An arginine projects from a helix of the bacterial 16S rRNA methyltransferase RsmD, with more arginines on the strands nearby. This positively charged patch is our target, and our binder is a nanobody. Every structure and change in binding here is a computer prediction, not an experimental observation.

Target sequence: MGLVRIVGGSLRGRRIRVPDRGVRPTSERPREAVFDMLGPKRLPCARVLDLYAGSGAMGIEALSRGARHADFVEKQRHTARVLRENLARLDLGDRSRVHEADLSRLELPRSLTGPFDIVFLDPPYTGPSGARWLERLSRIGWPAGGGLIVYERRKGTVVETPPALVLAVERTYSETTVAIYHAPAA

Starting nanobody, numbered sequentially along the chain: QVQLVESGGGLVQAGGSLRLSCAASGYISGIFDIGWYRQAPGKERELVAGIEGDDDHTYYADSVKGRFTISRDNAKNTVYLQMNSLKPEDTAVYYCAAILEDDPDYDYWGQGTQVTVSS

That helical arginine is target Arg89, met by binder Phe32, Asp33, Glu52 and Tyr59. On the strands, binder acids pair with target Arg14, Arg15 and Arg17. Each variant puts substitutions into the best binder so far, which we call the template.

We begin with His57Tyr in CDR2 and Pro104Thr and Asp105Glu in CDR3. As long as these are included, the binder is predicted to underperform the template. Originally, His57 hydrogen-bonds to target Asp91, while Pro104 and Asp105 make backbone hydrogen bonds to target Arg17. The variant has no reliable pose, so we cannot say which substitution matters.

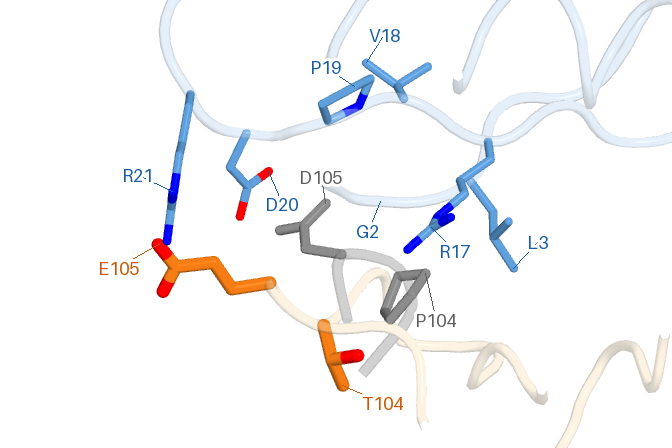
Asp105Glu and Pro104Thr are laid onto the earlier pose near target Leu3, Arg17 and Asp20, with old side chains gray, new ones orange and target residues blue. Throughout, dashed lines are the polar contacts of just the one model drawn; the text counts only contacts that most of the models share.

As a result of Phe32Trp in CDR1, predicted affinity increases. Both rings rest against target Leu3, Arg15 and Arg89, but the larger indole plausibly offers more surface to the leucine and the flat arginine tips. Other contacts shift too: binder Tyr59 gains a hydrogen bond to Arg89, while His57 loses its bond to Asp91. This becomes the template.

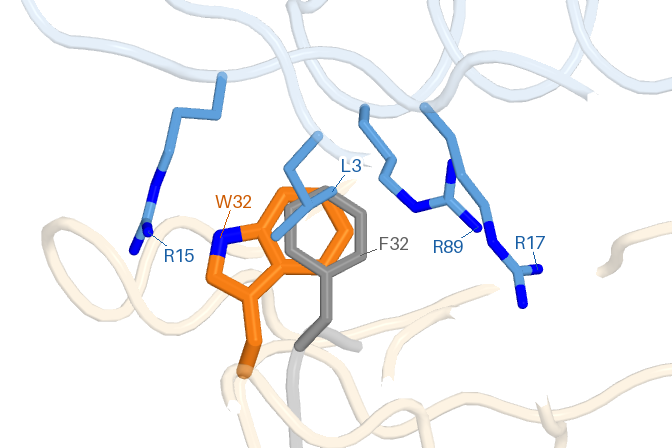
Phe32Trp is shown with target Leu3, Arg15, Arg17 and Arg89.

What Asp33Tyr, His57Gln and Asp105Val do to predicted binding is weaken it greatly. No dependable pose emerges. Asp33 loses the charge for its salt bridge with target Arg89, and Asp105 the side chain that hydrogen-bonds to target Met1's backbone. Either could contribute.

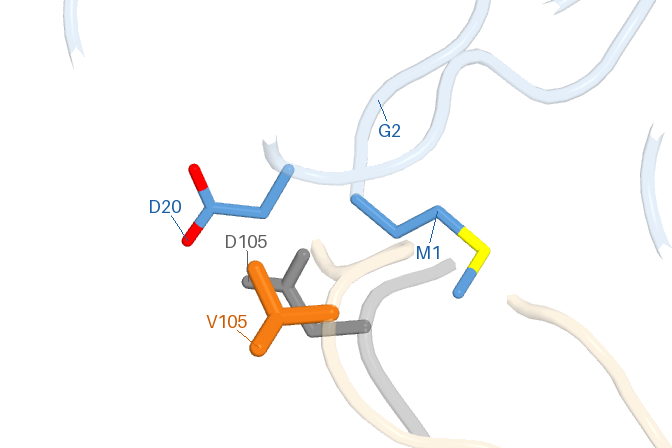
Asp105Val is shown with target Met1, Gly2 and Asp20.

When Gly30Ser, Trp32Tyr, Asp55Asn and Glu101Arg are applied, modelled binding should weaken sharply. The pose is uncertain, but charge is a reasonable suspect: binder Glu101 pairs with target Arg15 in the template, and an arginine there would face its own charge.

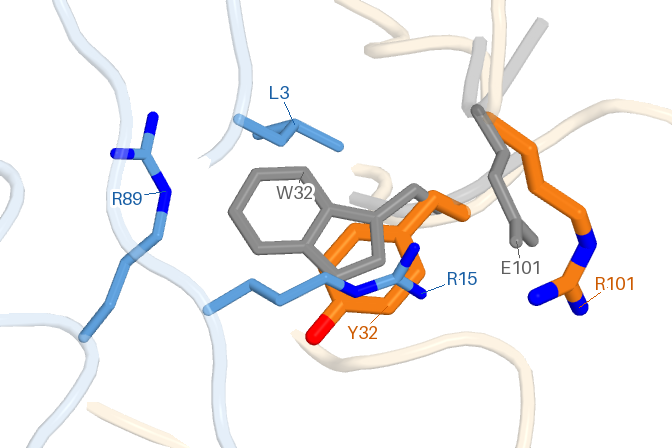
Trp32Tyr and Glu101Arg are laid onto the earlier pose beside target Leu3, Arg15 and Arg89.

In the Glu52Ile, Asp54Glu and Thr58Ala variant, all in CDR2, predicted recognition is better. Position 52 trades a salt bridge with target Arg14 for packing against Arg89. Position 54 lets go of target Arg15, Ala58 grazes target Asp91, and His57 regains its bond there. Perhaps nonpolar packing outweighs exposed ion pairs, though no substitution is isolated. We carry all three forward.

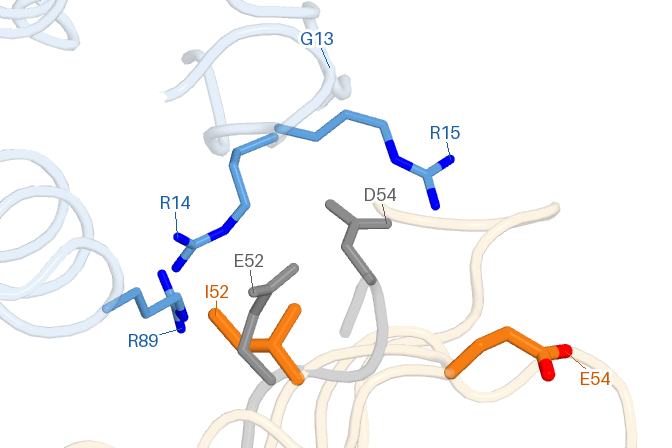
Glu52Ile and Asp54Glu are shown with target Arg14, Arg15 and Arg89.

As long as Ile99Trp is included in CDR3, the binder is expected to fall far below the template. Both side chains lie against target Arg17, but binder Pro104 loses its backbone hydrogen bond to that residue. The bulky ring may push the loop out of place.

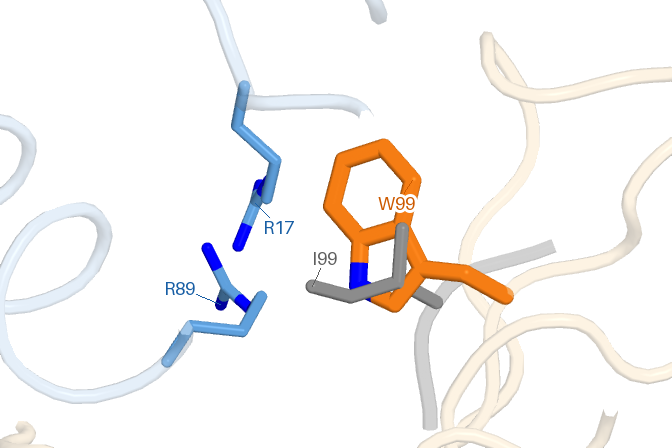
Ile99Trp is shown with target Arg17 and Arg89.

As a result of Trp32Thr, Tyr59Asn, Pro104Phe and Tyr106Asp, computed affinity drops steeply. The binder docks differently. Thr32 only brushes target Arg17, and Asn59 gives up the tyrosine's hold on target Ala88 and Arg89. Phe104 now touches the residues Trp32 used to cover, apparently without making up for the losses.

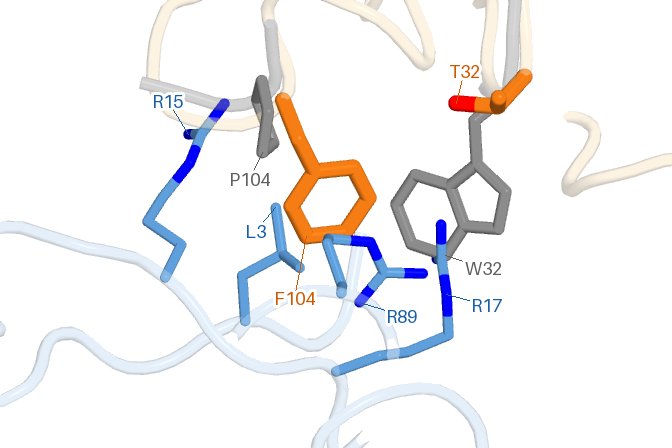
Pro104Phe and Trp32Thr are shown near target Leu3, Arg15, Arg17 and Arg89, with the old binder laid onto the new pose.

What Ile28Thr, Gly30Ser, Gly53Ala and Tyr106Thr do to predicted binding is strengthen it. The first three positions have no lasting target contact before or after, and position 106 only skims target Arg17. Framework Tyr37 gains a hydrogen bond to target Glu85, but the contacts otherwise explain little. This is our new template.

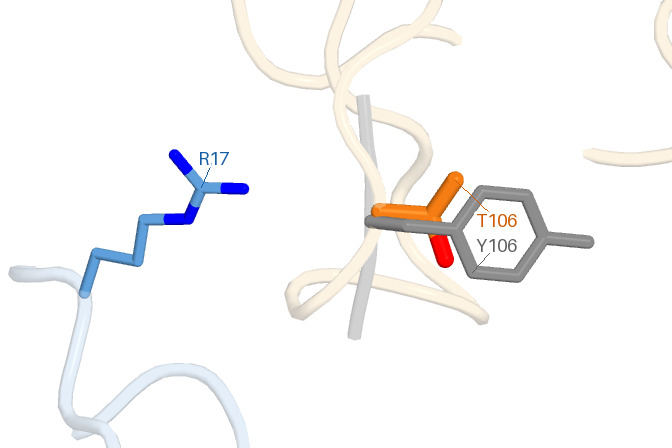
Tyr106Thr is shown with target Arg17.

When Pro104Arg is applied, the modelled interaction should weaken greatly. Proline nestles against target Gly2 and Leu3. Arginine keeps Leu3 and the backbone bond to Arg17, but brings positive charge close to target Arg15, probably causing repulsion. The template's Glu54 salt bridge to Arg15 disappears, as does the Tyr37 hydrogen bond.

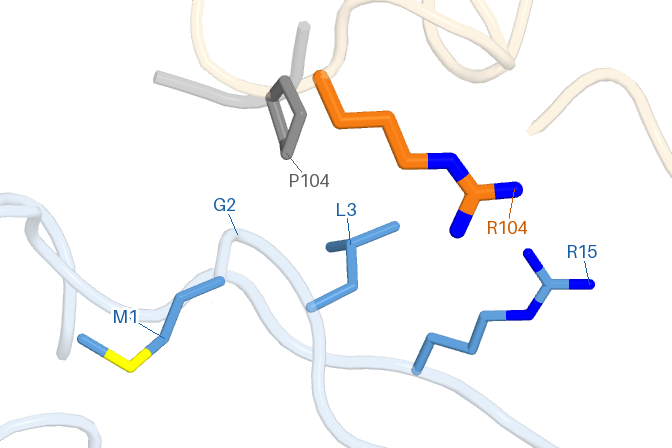
Pro104Arg is shown with target Met1, Gly2, Leu3 and Arg15.

In the Ile52Leu, Tyr59Lys, Pro104Arg and Asp105Glu variant, predicted recognition is far poorer. No pose can be trusted. We know Arg104 is costly alone, and Lys59 puts another positive charge where tyrosine lay against target Arg89.

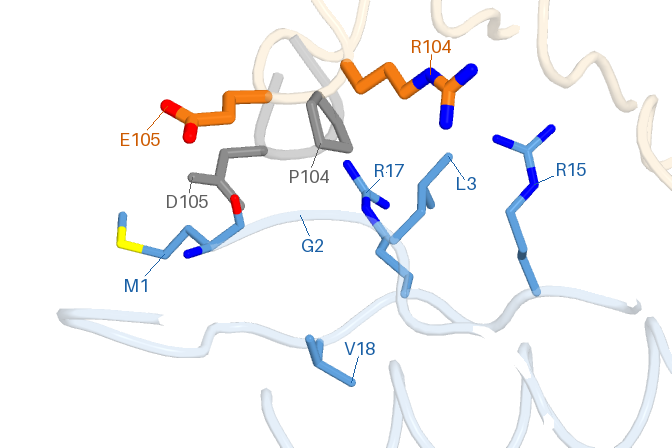
Pro104Arg and Asp105Glu are laid onto the earlier pose near target Met1, Leu3, Arg15 and Arg17.

As long as His57Gln, Ile99Thr and Asp107Glu are included, the binder is predicted to trail the template badly. Gln57 hydrogen-bonds to target Arg14 in place of Asp91 and the Arg89 backbone. The smaller Thr99 scarcely reaches target Arg17, although Glu107 keeps the salt bridge there. The changes at 57 and 99 look the likelier causes.

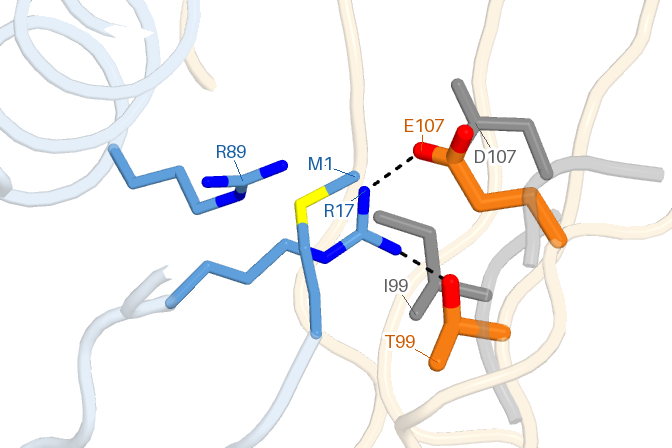
Asp107Glu and Ile99Thr are shown with target Met1, Arg17 and Arg89.

As a result of Trp32Phe, Ile52Glu and Thr106Tyr, which restore starting residues, predicted affinity decreases sharply. Phe32 misses target Arg17, which the template's tryptophan reaches, and Tyr59 loses its hydrogen bond to Arg89. Glu52 recovers the salt bridge with target Arg14, but that appears not to compensate.

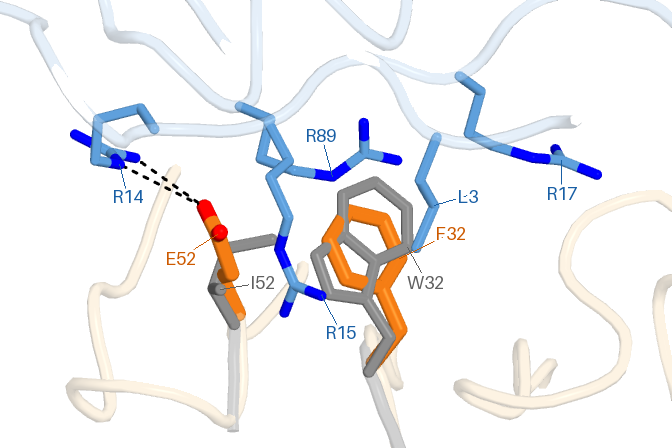
Trp32Phe and Ile52Glu are shown with target Leu3, Arg14, Arg15, Arg17 and Arg89.

What Asp33Arg, Ile52Leu and Tyr59Leu do to computed binding is weaken it severely. There is no credible pose, but all three positions contact target Arg89 in the template. Reversing the charge at 33 would turn attraction into repulsion, and Leu59 has neither ring nor hydroxyl to offer.

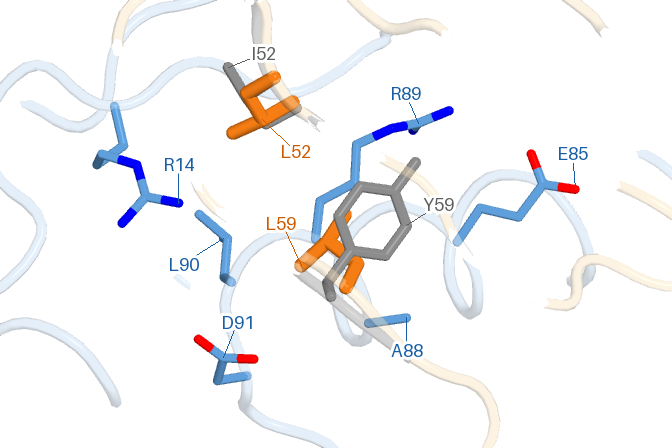
Tyr59Leu and Ile52Leu are laid onto the earlier pose near target Ala88, Arg89 and Asp91.

When Trp32Tyr, Glu54Asp and Ile99Ser are applied, predicted binding should fall a long way. Tyr32 hydrogen-bonds to target Arg15's backbone but abandons Leu3, Arg17 and Arg89. Asp54 loses the Arg15 salt bridge, Ser99 hardly meets Arg17, and Pro104's backbone bond goes. Smaller side chains seem to loosen the whole center.

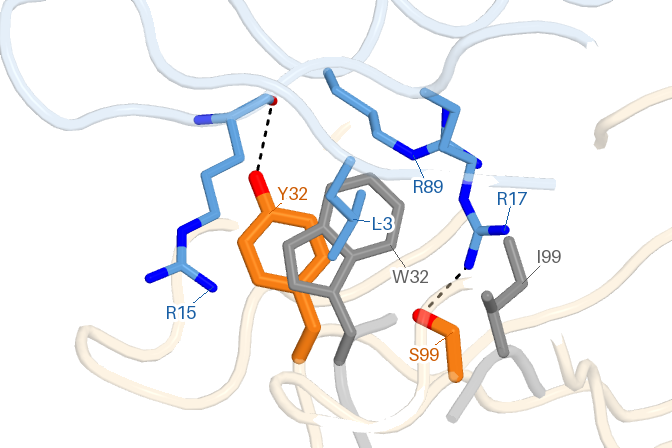
Trp32Tyr and Ile99Ser are shown with target Leu3, Arg15, Arg17 and Arg89.

In the Ser30Gly, Trp32Tyr, Ile52Tyr and Ala58Pro variant, modelled recognition is poorer. Both tyrosines pack against target Arg89 and hydrogen-bond to the Arg15 backbone, yet position 32 again loses Arg17. Added hydrogen bonds need not help, perhaps because those polar groups must first shed water.

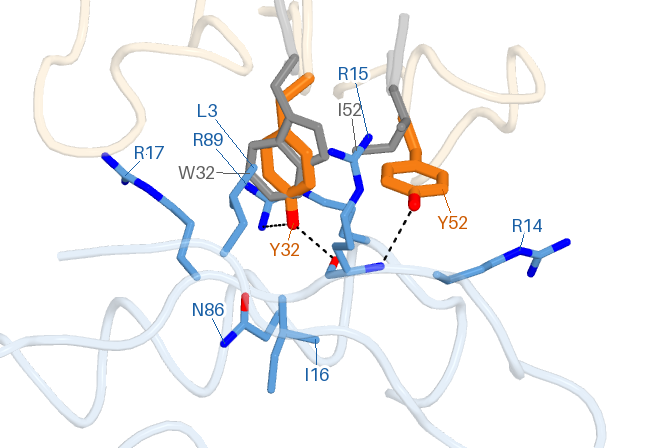
Trp32Tyr and Ile52Tyr are shown with target Leu3, Arg14, Arg15, Arg17 and Arg89.

As long as Pro104Leu is included, the binder is expected to underperform the template. Leucine keeps proline's contacts with target Gly2, Leu3 and Arg17, though binder Tyr37 loses its bond to Glu85. Since arginine also fares worse here, proline may matter for holding CDR3 in shape.

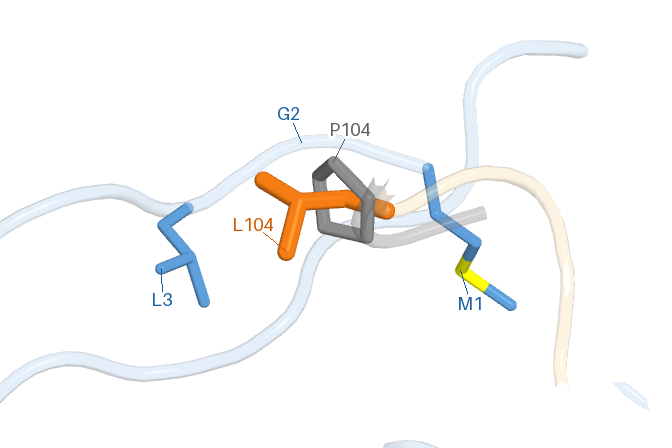
Pro104Leu is shown with target Met1, Gly2 and Leu3.

Our best design, then, carries Ile28Thr, Gly30Ser, Phe32Trp, Glu52Ile, Gly53Ala, Asp54Glu, Thr58Ala and Tyr106Thr. It is predicted to bind far better than the start, with a confidently modelled interface.

Final sequence: QVQLVESGGGLVQAGGSLRLSCAASGYTSSIWDIGWYRQAPGKERELVAGIIAEDDHAYYADSVKGRFTISRDNAKNTVYLQMNSLKPEDTAVYYCAAILEDDPDTDYWGQGTQVTVSS

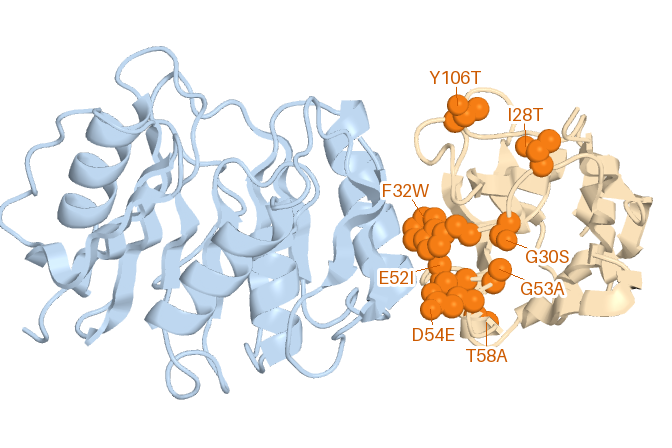
The final complex shows the target in pale blue, the binder in pale orange and side chains that differ from the start as orange spheres.

So what does this target want? The predictions favor covering its arginines with well-fitted ring and nonpolar surfaces, with acids alongside. Single substitutions give the clearest evidence: tryptophan at binder position 32, spanning target Leu3, Arg15, Arg17 and Arg89; isoleucine over tryptophan at 99, against Arg17; and proline at 104, against Gly2 and Leu3.

More tentatively, the predictions favor Ile52 and Tyr59 on target Arg89, and His57 hydrogen-bonding to Asp91. The favored design also pairs Asp33 with target Arg89, Glu54 and Glu101 with Arg15, and Asp107 with Arg17, while framework Tyr37 and Glu44 meet Glu85 and Arg77. The things to avoid are new positive charges facing this patch, smaller side chains at 32 and 59, and either extra bulk or a small polar residue at 99.